User: The target is an OstA-like family protein from Dichelobacter nodosus, with this sequence: MRLIFLVLMLWIMPIYAQNKIQDEISLSADQGEYDAEKGIATYTGHVAIAQANMKLTGDKVVVHFDKGAVTKIEAWGRRVTFHYQPNNEPAITGQGDFMVYVIHTATVEIEGDASVMQGDNETKAERLTYQLKQQRLRGKRIQMTLNPKTK

The starting design is a 66-residue minibinder: EKISFRLAGIIITLPVKNAKAMLQMLEQFYEGGAISREEYERKRREFYEKYGDYLAAEEAEEEAEQ

Predicted starting complex, target first:
Amino acid sequence: MRLIFLVLMLWIMPIYAQNKIQDEISLSADQGEYDAEKGIATYTGHVAIAQANMKLTGDKVVVHFDKGAVTKIEAWGRRVTFHYQPNNEPAITGQGDFMVYVIHTATVEIEGDASVMQGDNETKAERLTYQLKQQRLRGKRIQMTLNPKTK
Amino acid sequence: EKISFRLAGIIITLPVKNAKAMLQMLEQFYEGGAISREEYERKRREFYEKYGDYLAAEEAEEEAEQ
């Protein structure tokens, strides 16, 4: 009679590790404060935010809380930058003067001479919206520069 | 050089000179209802254990400047 103990260990470890690591937000800044009445935290100076394979940088960041959970992150700077590494795709980078990251929809909105690049392709607009899960880019008054791999 | 502390589901990193500001943020999260009383008390103890020396140094500098 031989018991299969290895199966139980495999089931527990992968599920536990994946769920906890992927949801955590880290933020670094020079200064920070929280306004309990407005439910916002304000961070200034070399602000960097990371969540899983997404990174965002700015000069000033406001984080919105509702019922103890982050709902939205606003960033301002000259420039605000965005970096996202999808699975099995080239990295996506973006920049603008202002960005909004909405947690629930995993959506980044970019304003102020906005541009997004992936591989050799660049998209510019007054406003760009990128949906991380759908990997979909939308914008208003778009200009695109498509660079075929070979000329 | 920097201190890192988990507050309300975010790992926040600030320069050590802003340890008092980090503690004030913890207190404001509790006052605003973003964290429970039990979490606040545990987090407050953890903060003093890790960064209490920075708080004491910051208070000493403030008193010397007055």

How does it sit on the target?

Reply: All structures and outcomes here are computed, not measured in a laboratory. The binder's second strand pairs with a target strand, its I11 and I13-position threonine, T13, forming backbone hydrogen bonds to target I25, L27 and A29. Binder I10, I12 and L14 rest against the target's strands, while M25, Q28 and F29 on the binder's first helix gather around target Y34. Binder R6 forms a salt bridge with target E24.

User: What does A34Q do in the binder?

Reply: The modelled interface improves, and this variant becomes the baseline. Alanine in this loop only grazes target Y34 and G68. The longer glutamine hydrogen-bonds to target Y34 and the G68 backbone and also reaches F65, so the gain probably comes from engaging groups that a methyl cannot.

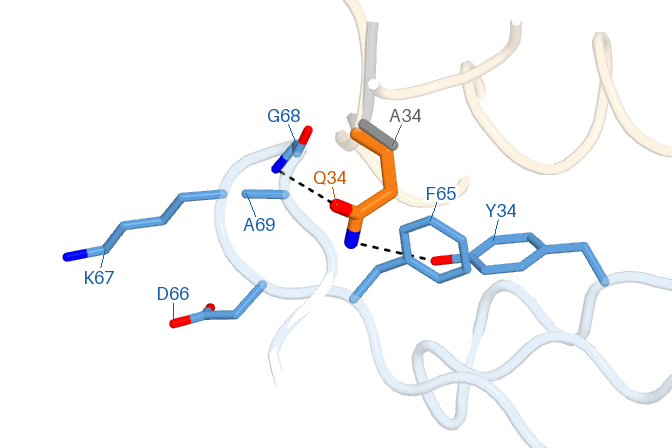
Binder A34Q with the old side chain in gray, the new one in orange, and target Y34, F65 and G68 among the residues in blue. In every panel, a dashed line is a polar contact in that particular model; the text follows the consensus of the predictions, so the two can differ.

User: What about I10F?

Reply: It ranks lower and is dropped. On the second strand, isoleucine meets target I25, L27 and F65. Phenylalanine keeps those and adds V63 and V70, but binder A8 loses target F65 and binder I11 loses target S26. The rigid ring may gain its reach by displacing its neighbours.

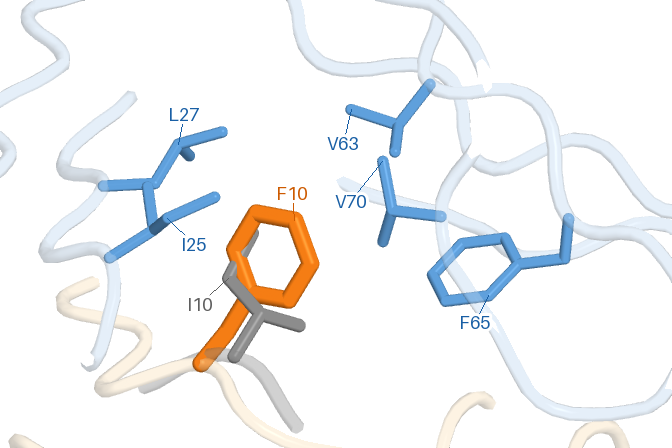
Binder I10F among target I25, L27, V63, F65 and V70.

User: And R6Y, P15F and M25F together?

Reply: Predicted binding is greatly reduced, so the baseline stays. There, binder R6 pairs with target E24, binder P15 lies against target D30, and binder M25 covers target G32, E33 and Y43. The variant cannot be placed reliably. The aromatic rings may crowd the interface, but no single mutation can be blamed.

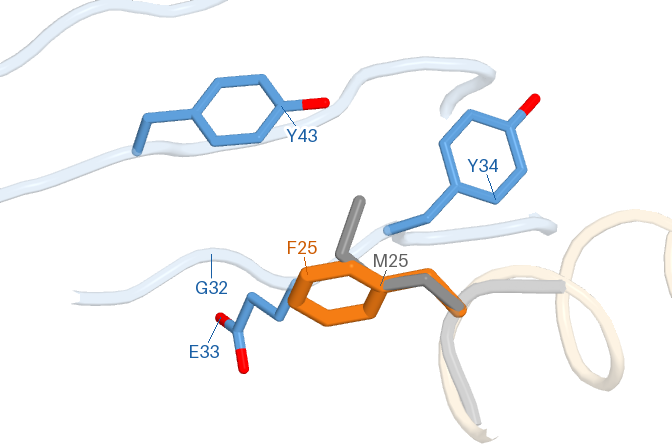
Binder M25F, overlaid on the earlier design's pose, near target G32, E33, Y34 and Y43.

User: How do R6M, I12Y and M25R fare?

Reply: This variant ranks far lower and is set aside, with its binding mode uncertain. It removes the charge that pairs with target E24 and puts larger, more polar groups in place of binder I12 and M25, which both touch target Y43. Any of these changes could be costly.

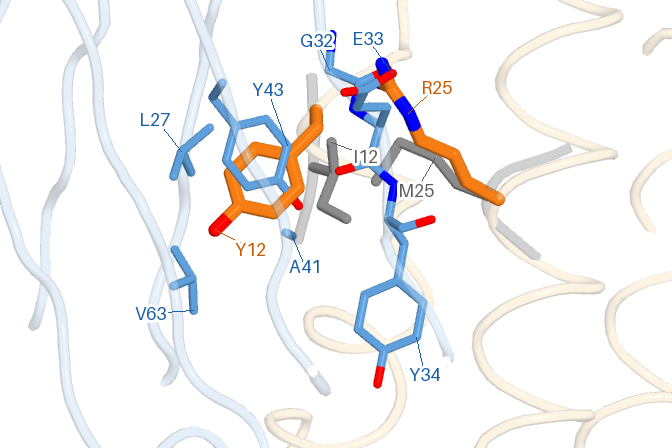
Binder M25R and I12Y, superimposed on the earlier pose, with target L27, Y34, Y43 and V63.

User: What happens with A8G, I10L and T13I?

Reply: Together they are predicted to boost binding, and they join A34Q in the baseline. Binder L10 trades target L27 for V63 and V70 while keeping I25 and F65. In the binder's loop, A8 rests on target F65, whereas G8 only skims that region. Binder I13 keeps threonine's backbone bonds and its contact with target S28.

Elsewhere, binder F29 gains target G68, and binder Q34 gains a hydrogen bond to the target K67 backbone while losing its packing against Y34. Leucine may fit the hydrophobic patch better, and glycine may relax the loop, but the credit belongs to the set.

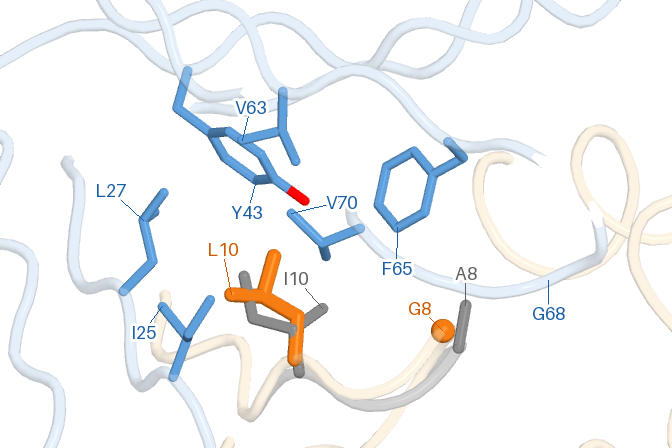
Binder I10L and A8G beside target I25, V63, F65, G68 and V70.

User: What does Q28V do?

Reply: The modelled interface deteriorates sharply, so glutamine stays. From the first helix, it spans target Y34 and A36, while valine reaches only Y34. That seems a small change for so large an effect; valine's low preference for helices may contribute.

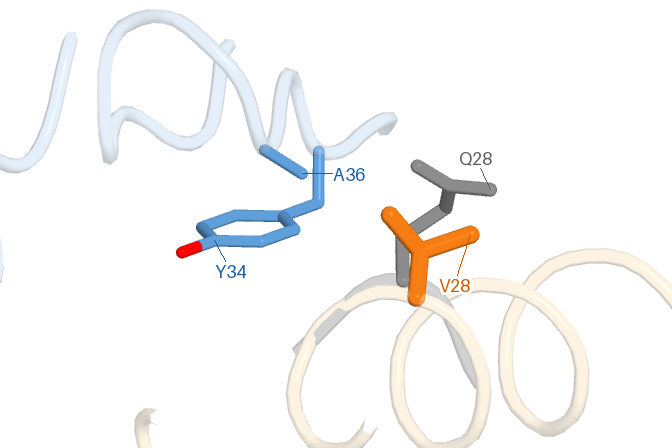
Binder Q28V next to target Y34 and A36.

User: And L10Y, F29L and Q34D?

Reply: The variant is a far poorer predicted binder and is not kept. In the baseline, binder L10 and F29 share target F65, and binder Q34 hydrogen-bonds to the adjacent target loop. No dependable arrangement emerges after mutation. A hydroxyl in the hydrophobic patch, a missing ring and a shorter, charged loop residue are all possible causes.

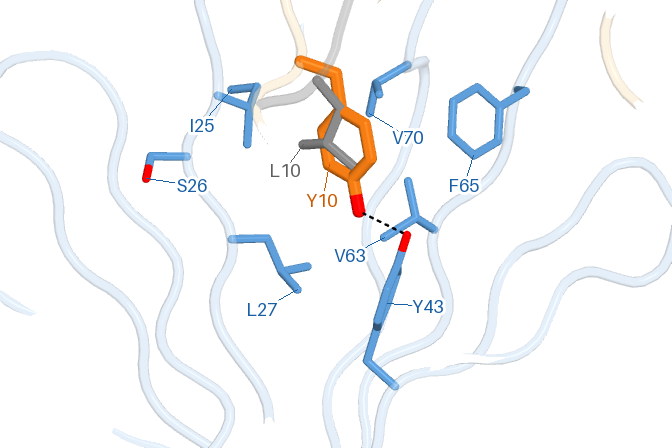
Binder L10Y with target I25, L27, V63, F65 and V70.

User: How does I11T compare?

Reply: Predicted binding is essentially unchanged, and the baseline keeps isoleucine. Threonine preserves the backbone bonds to target I25 and L27 and the contact with S26, and it turns packing against E24 into a hydrogen bond. Both side chains are beta-branched and suit strands, which may explain the tolerance.

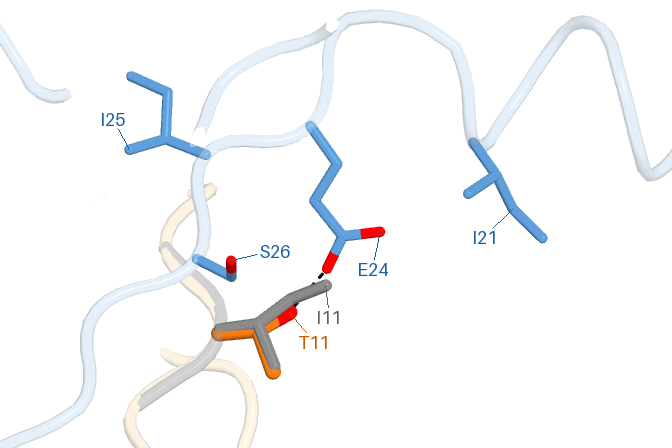
Binder I11T alongside target E24, I25 and S26.

User: What about G9H?

Reply: It is predicted to diminish binding, so glycine remains. This loop residue only brushes target I25 and G68. Histidine adds a backbone hydrogen bond to target G68 and leans on A69, while binder Q34 gains target F65. These additions do not explain the decline; perhaps the turn favors a shape that glycine adopts more easily.

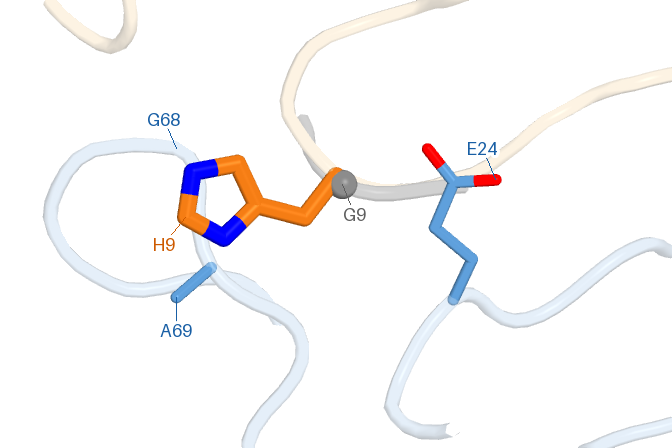
Binder G9H near target E24, G68 and A69.

User: And L55V?

Reply: It ranks about the same and is not adopted. The position lies on the binder's second helix, where neither leucine nor valine makes lasting contact with the target, which fits the neutral result.

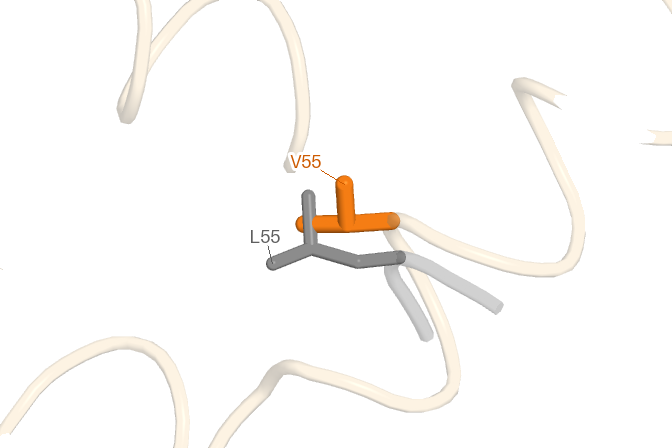
Binder L55V, with no target residue close enough to draw.

User: What does F29L do alone?

Reply: Predicted binding drops steeply, and phenylalanine stays. Its ring extends from the first helix to target Y34, F65 and G68, whereas leucine retains only Y34. Binder M25 also loses target G32 and E33, and binder Q34 loses its hydrogen bond to target Y34. New contacts, including binder L7 with target F65, do not compensate. The ring appears to help seat the whole helix.

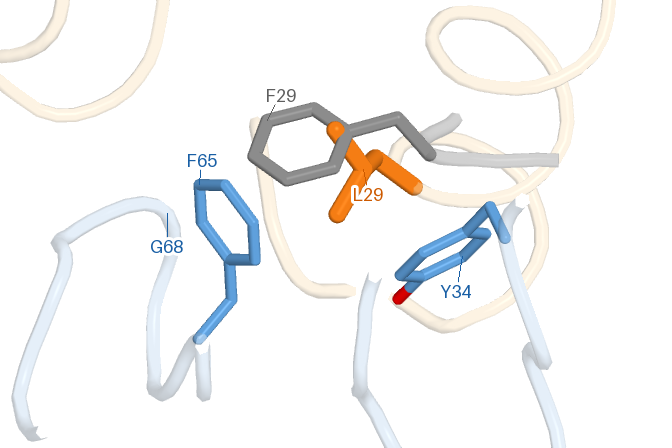
Binder F29L with target Y34, F65 and G68.

User: How about L14R?

Reply: It ranks far below the baseline and is discarded. Leucine on the second strand sits against target A29 and Q31, while the arginine variant has no trustworthy placement. A long, charged side chain is probably hard to accommodate where the strands meet.

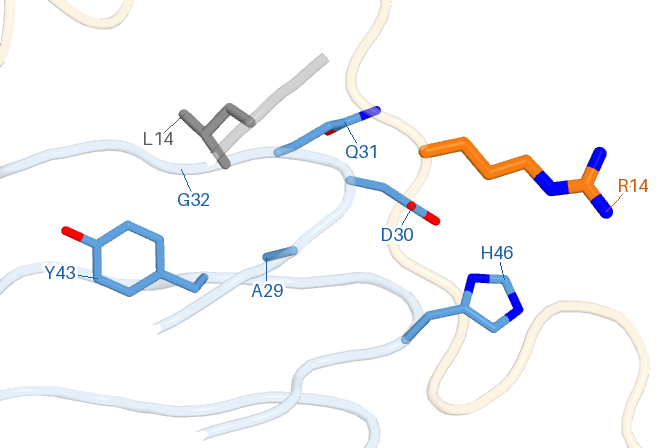
Binder L14R, laid onto the earlier pose, near target A29, D30, Q31 and Y43.

User: What follows from I11R, I13L and P15L?

Reply: Predicted binding is much reduced, and none is carried forward. The original residues line the target strand at E24, S26, S28 and D30, but the variant's position is too uncertain to assign contacts. Losing beta-branched residues and a rigid proline might loosen the pairing strand, though their effects cannot be separated.

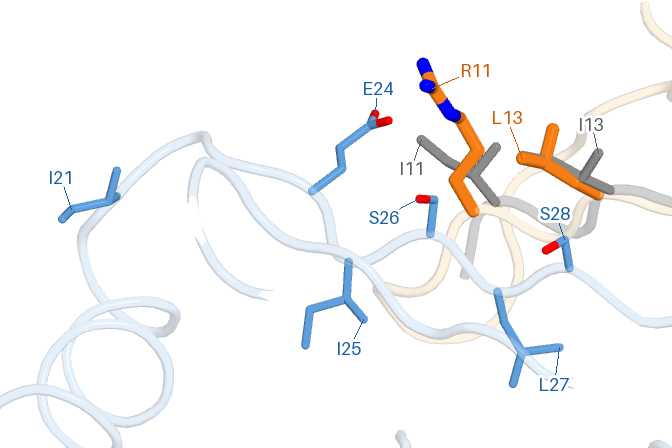
Binder I11R and I13L along target E24 to S28.

User: And I13V, Q34E and L55V?

Reply: This is a poorer predicted binder, so the baseline holds. Binder V13 keeps the strand pairing and target S28, binder E34 keeps glutamine's partners, and binder V55 stays off the interface. The contacts offer no explanation. Since L55V is neutral alone, the other mutations are likelier causes.

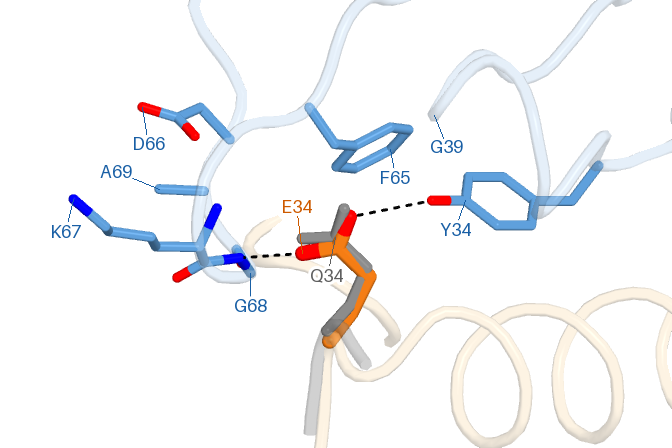
Binder Q34E beside target Y34, F65, K67 and G68.

User: What does N18M change?

Reply: The ranking hardly moves, and asparagine is retained. This loop residue gives up a hydrogen bond to the target D30 backbone, and methionine settles against target Q31 instead. The interactions may offset each other, or neither may matter much.

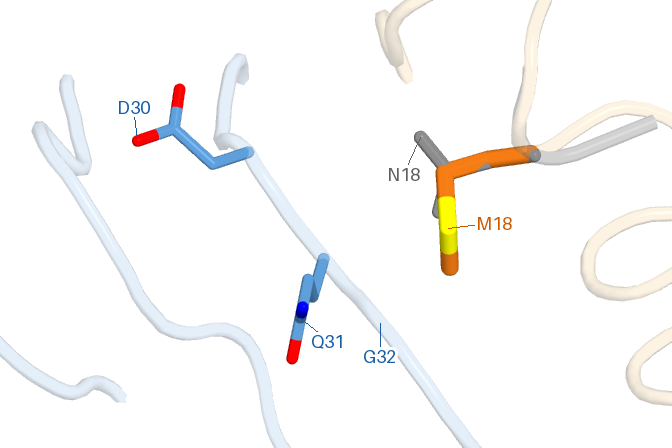
Binder N18M near target D30, Q31 and G32.

User: How do I11T, M25F and F29L behave together?

Reply: The modelled interface deteriorates greatly, and the baseline is kept. Binder T11 maintains the strand pairing, but the helix contacts shift. Binder F25 touches target Y34 and A36, losing methionine's hold on G32, E33 and Y43, and binder L29 merely grazes target A36. F29L is very costly alone and could account for the result, leaving the share of M25F unknown.

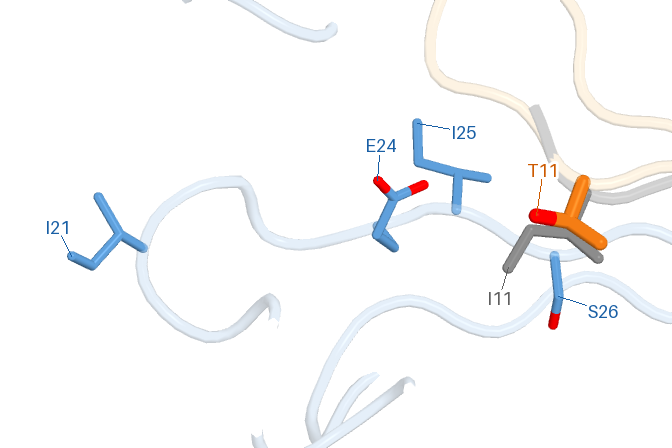
Binder I11T with target I21, E24, I25 and S26.

User: What about Q34E by itself?

Reply: It ranks far lower, so glutamine stays. Glutamate is still modelled with hydrogen bonds to target Y34 and the K67 and G68 backbone, so the contacts do not show why. Partly burying a charge, or losing the amide's ability to donate hydrogen bonds, may be the cost. It is unclear why the decline is milder alongside I13V and L55V.

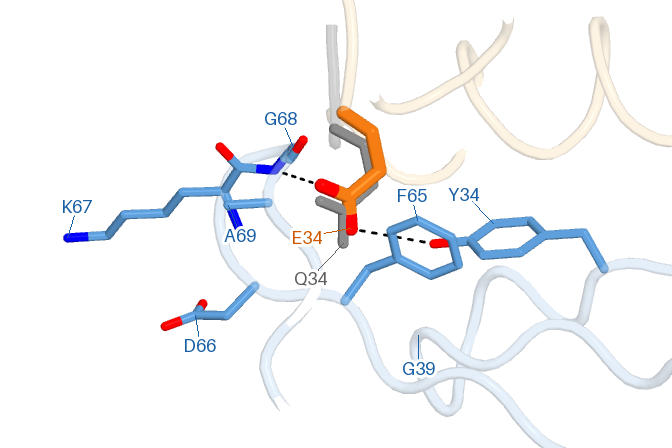
Binder Q34E with target Y34 and the stretch from F65 to A69.

User: And Q34K?

Reply: It is predicted to diminish binding severely and is rejected. Lysine still touches target G68 but loses the hydrogen bonds to target Y34 and the loop backbone. With alanine, glutamate and lysine all below glutamine, this site seems to prefer a neutral side chain that can hydrogen-bond.

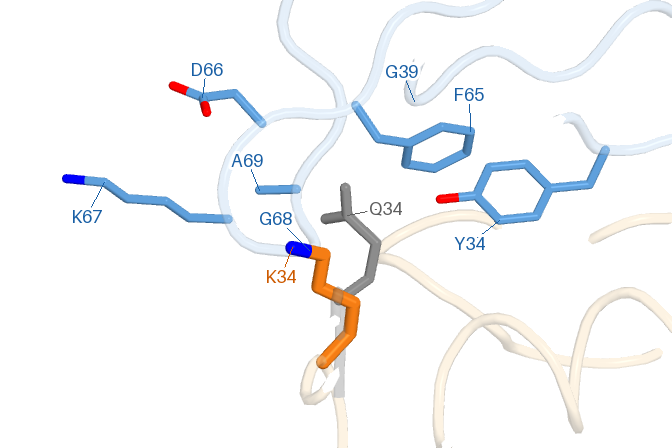
Binder Q34K beside target Y34, D66, K67 and G68.

User: What does R6N do?

Reply: Predicted binding stays about level, and the baseline keeps arginine. Asparagine on the first strand loses the salt bridge to target E24 and finds no stable partner, while binder L10 gains target S26. The salt bridge probably contributes little, as is common for charge pairs exposed to water.

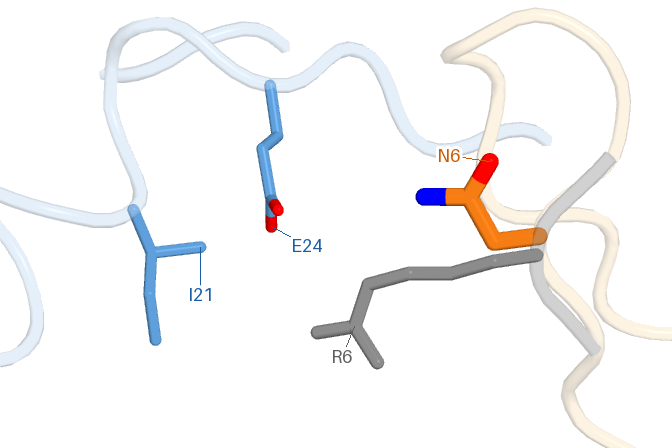
Binder R6N with target I21 and E24.

User: Which design comes out best overall?

Reply: The one carrying A8G, I10L, T13I and A34Q, which ranks far higher than the start and has a confidently predicted interface. Its sequence is: EKISFRLGGLIIILPVKNAKAMLQMLEQFYEGGQISREEYERKRREFYEKYGDYLAAEEAEEEAEQ

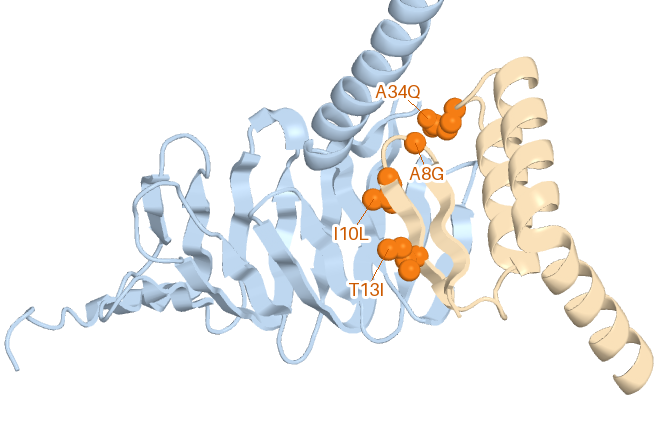
The final complex, with the target pale blue, the binder pale orange and the side chains that differ from the start as orange spheres.

User: What does this target want from a binder?

Reply: The predictions favor a strand that pairs with target I25, L27 and A29 through binder positions 11 and 13, where beta-branched residues work well. Binder position 10 faces the hydrophobic patch of target I25, V63, F65 and V70 and seems to suit an aliphatic side chain, although leucine's advantage appears only together with A8G and T13I. In the binder, leucine is preferred over arginine at 14, and glycine over histidine at 9.

Around target Y34, the predictions favor the binder's aromatic F29, its long, helix-friendly Q28, and a neutral Q34 that also hydrogen-bonds to the target loop. Binder M25 looks worth keeping, though it is only replaced in combinations. Binder positions 6, 18 and 55 tolerate the single mutations tried.

The changes to avoid in the binder, by these predictions, are a charge at 34, arginine at 14, a smaller side chain at 28 or 29, and an aromatic ring at 10, even when it touches more of the target.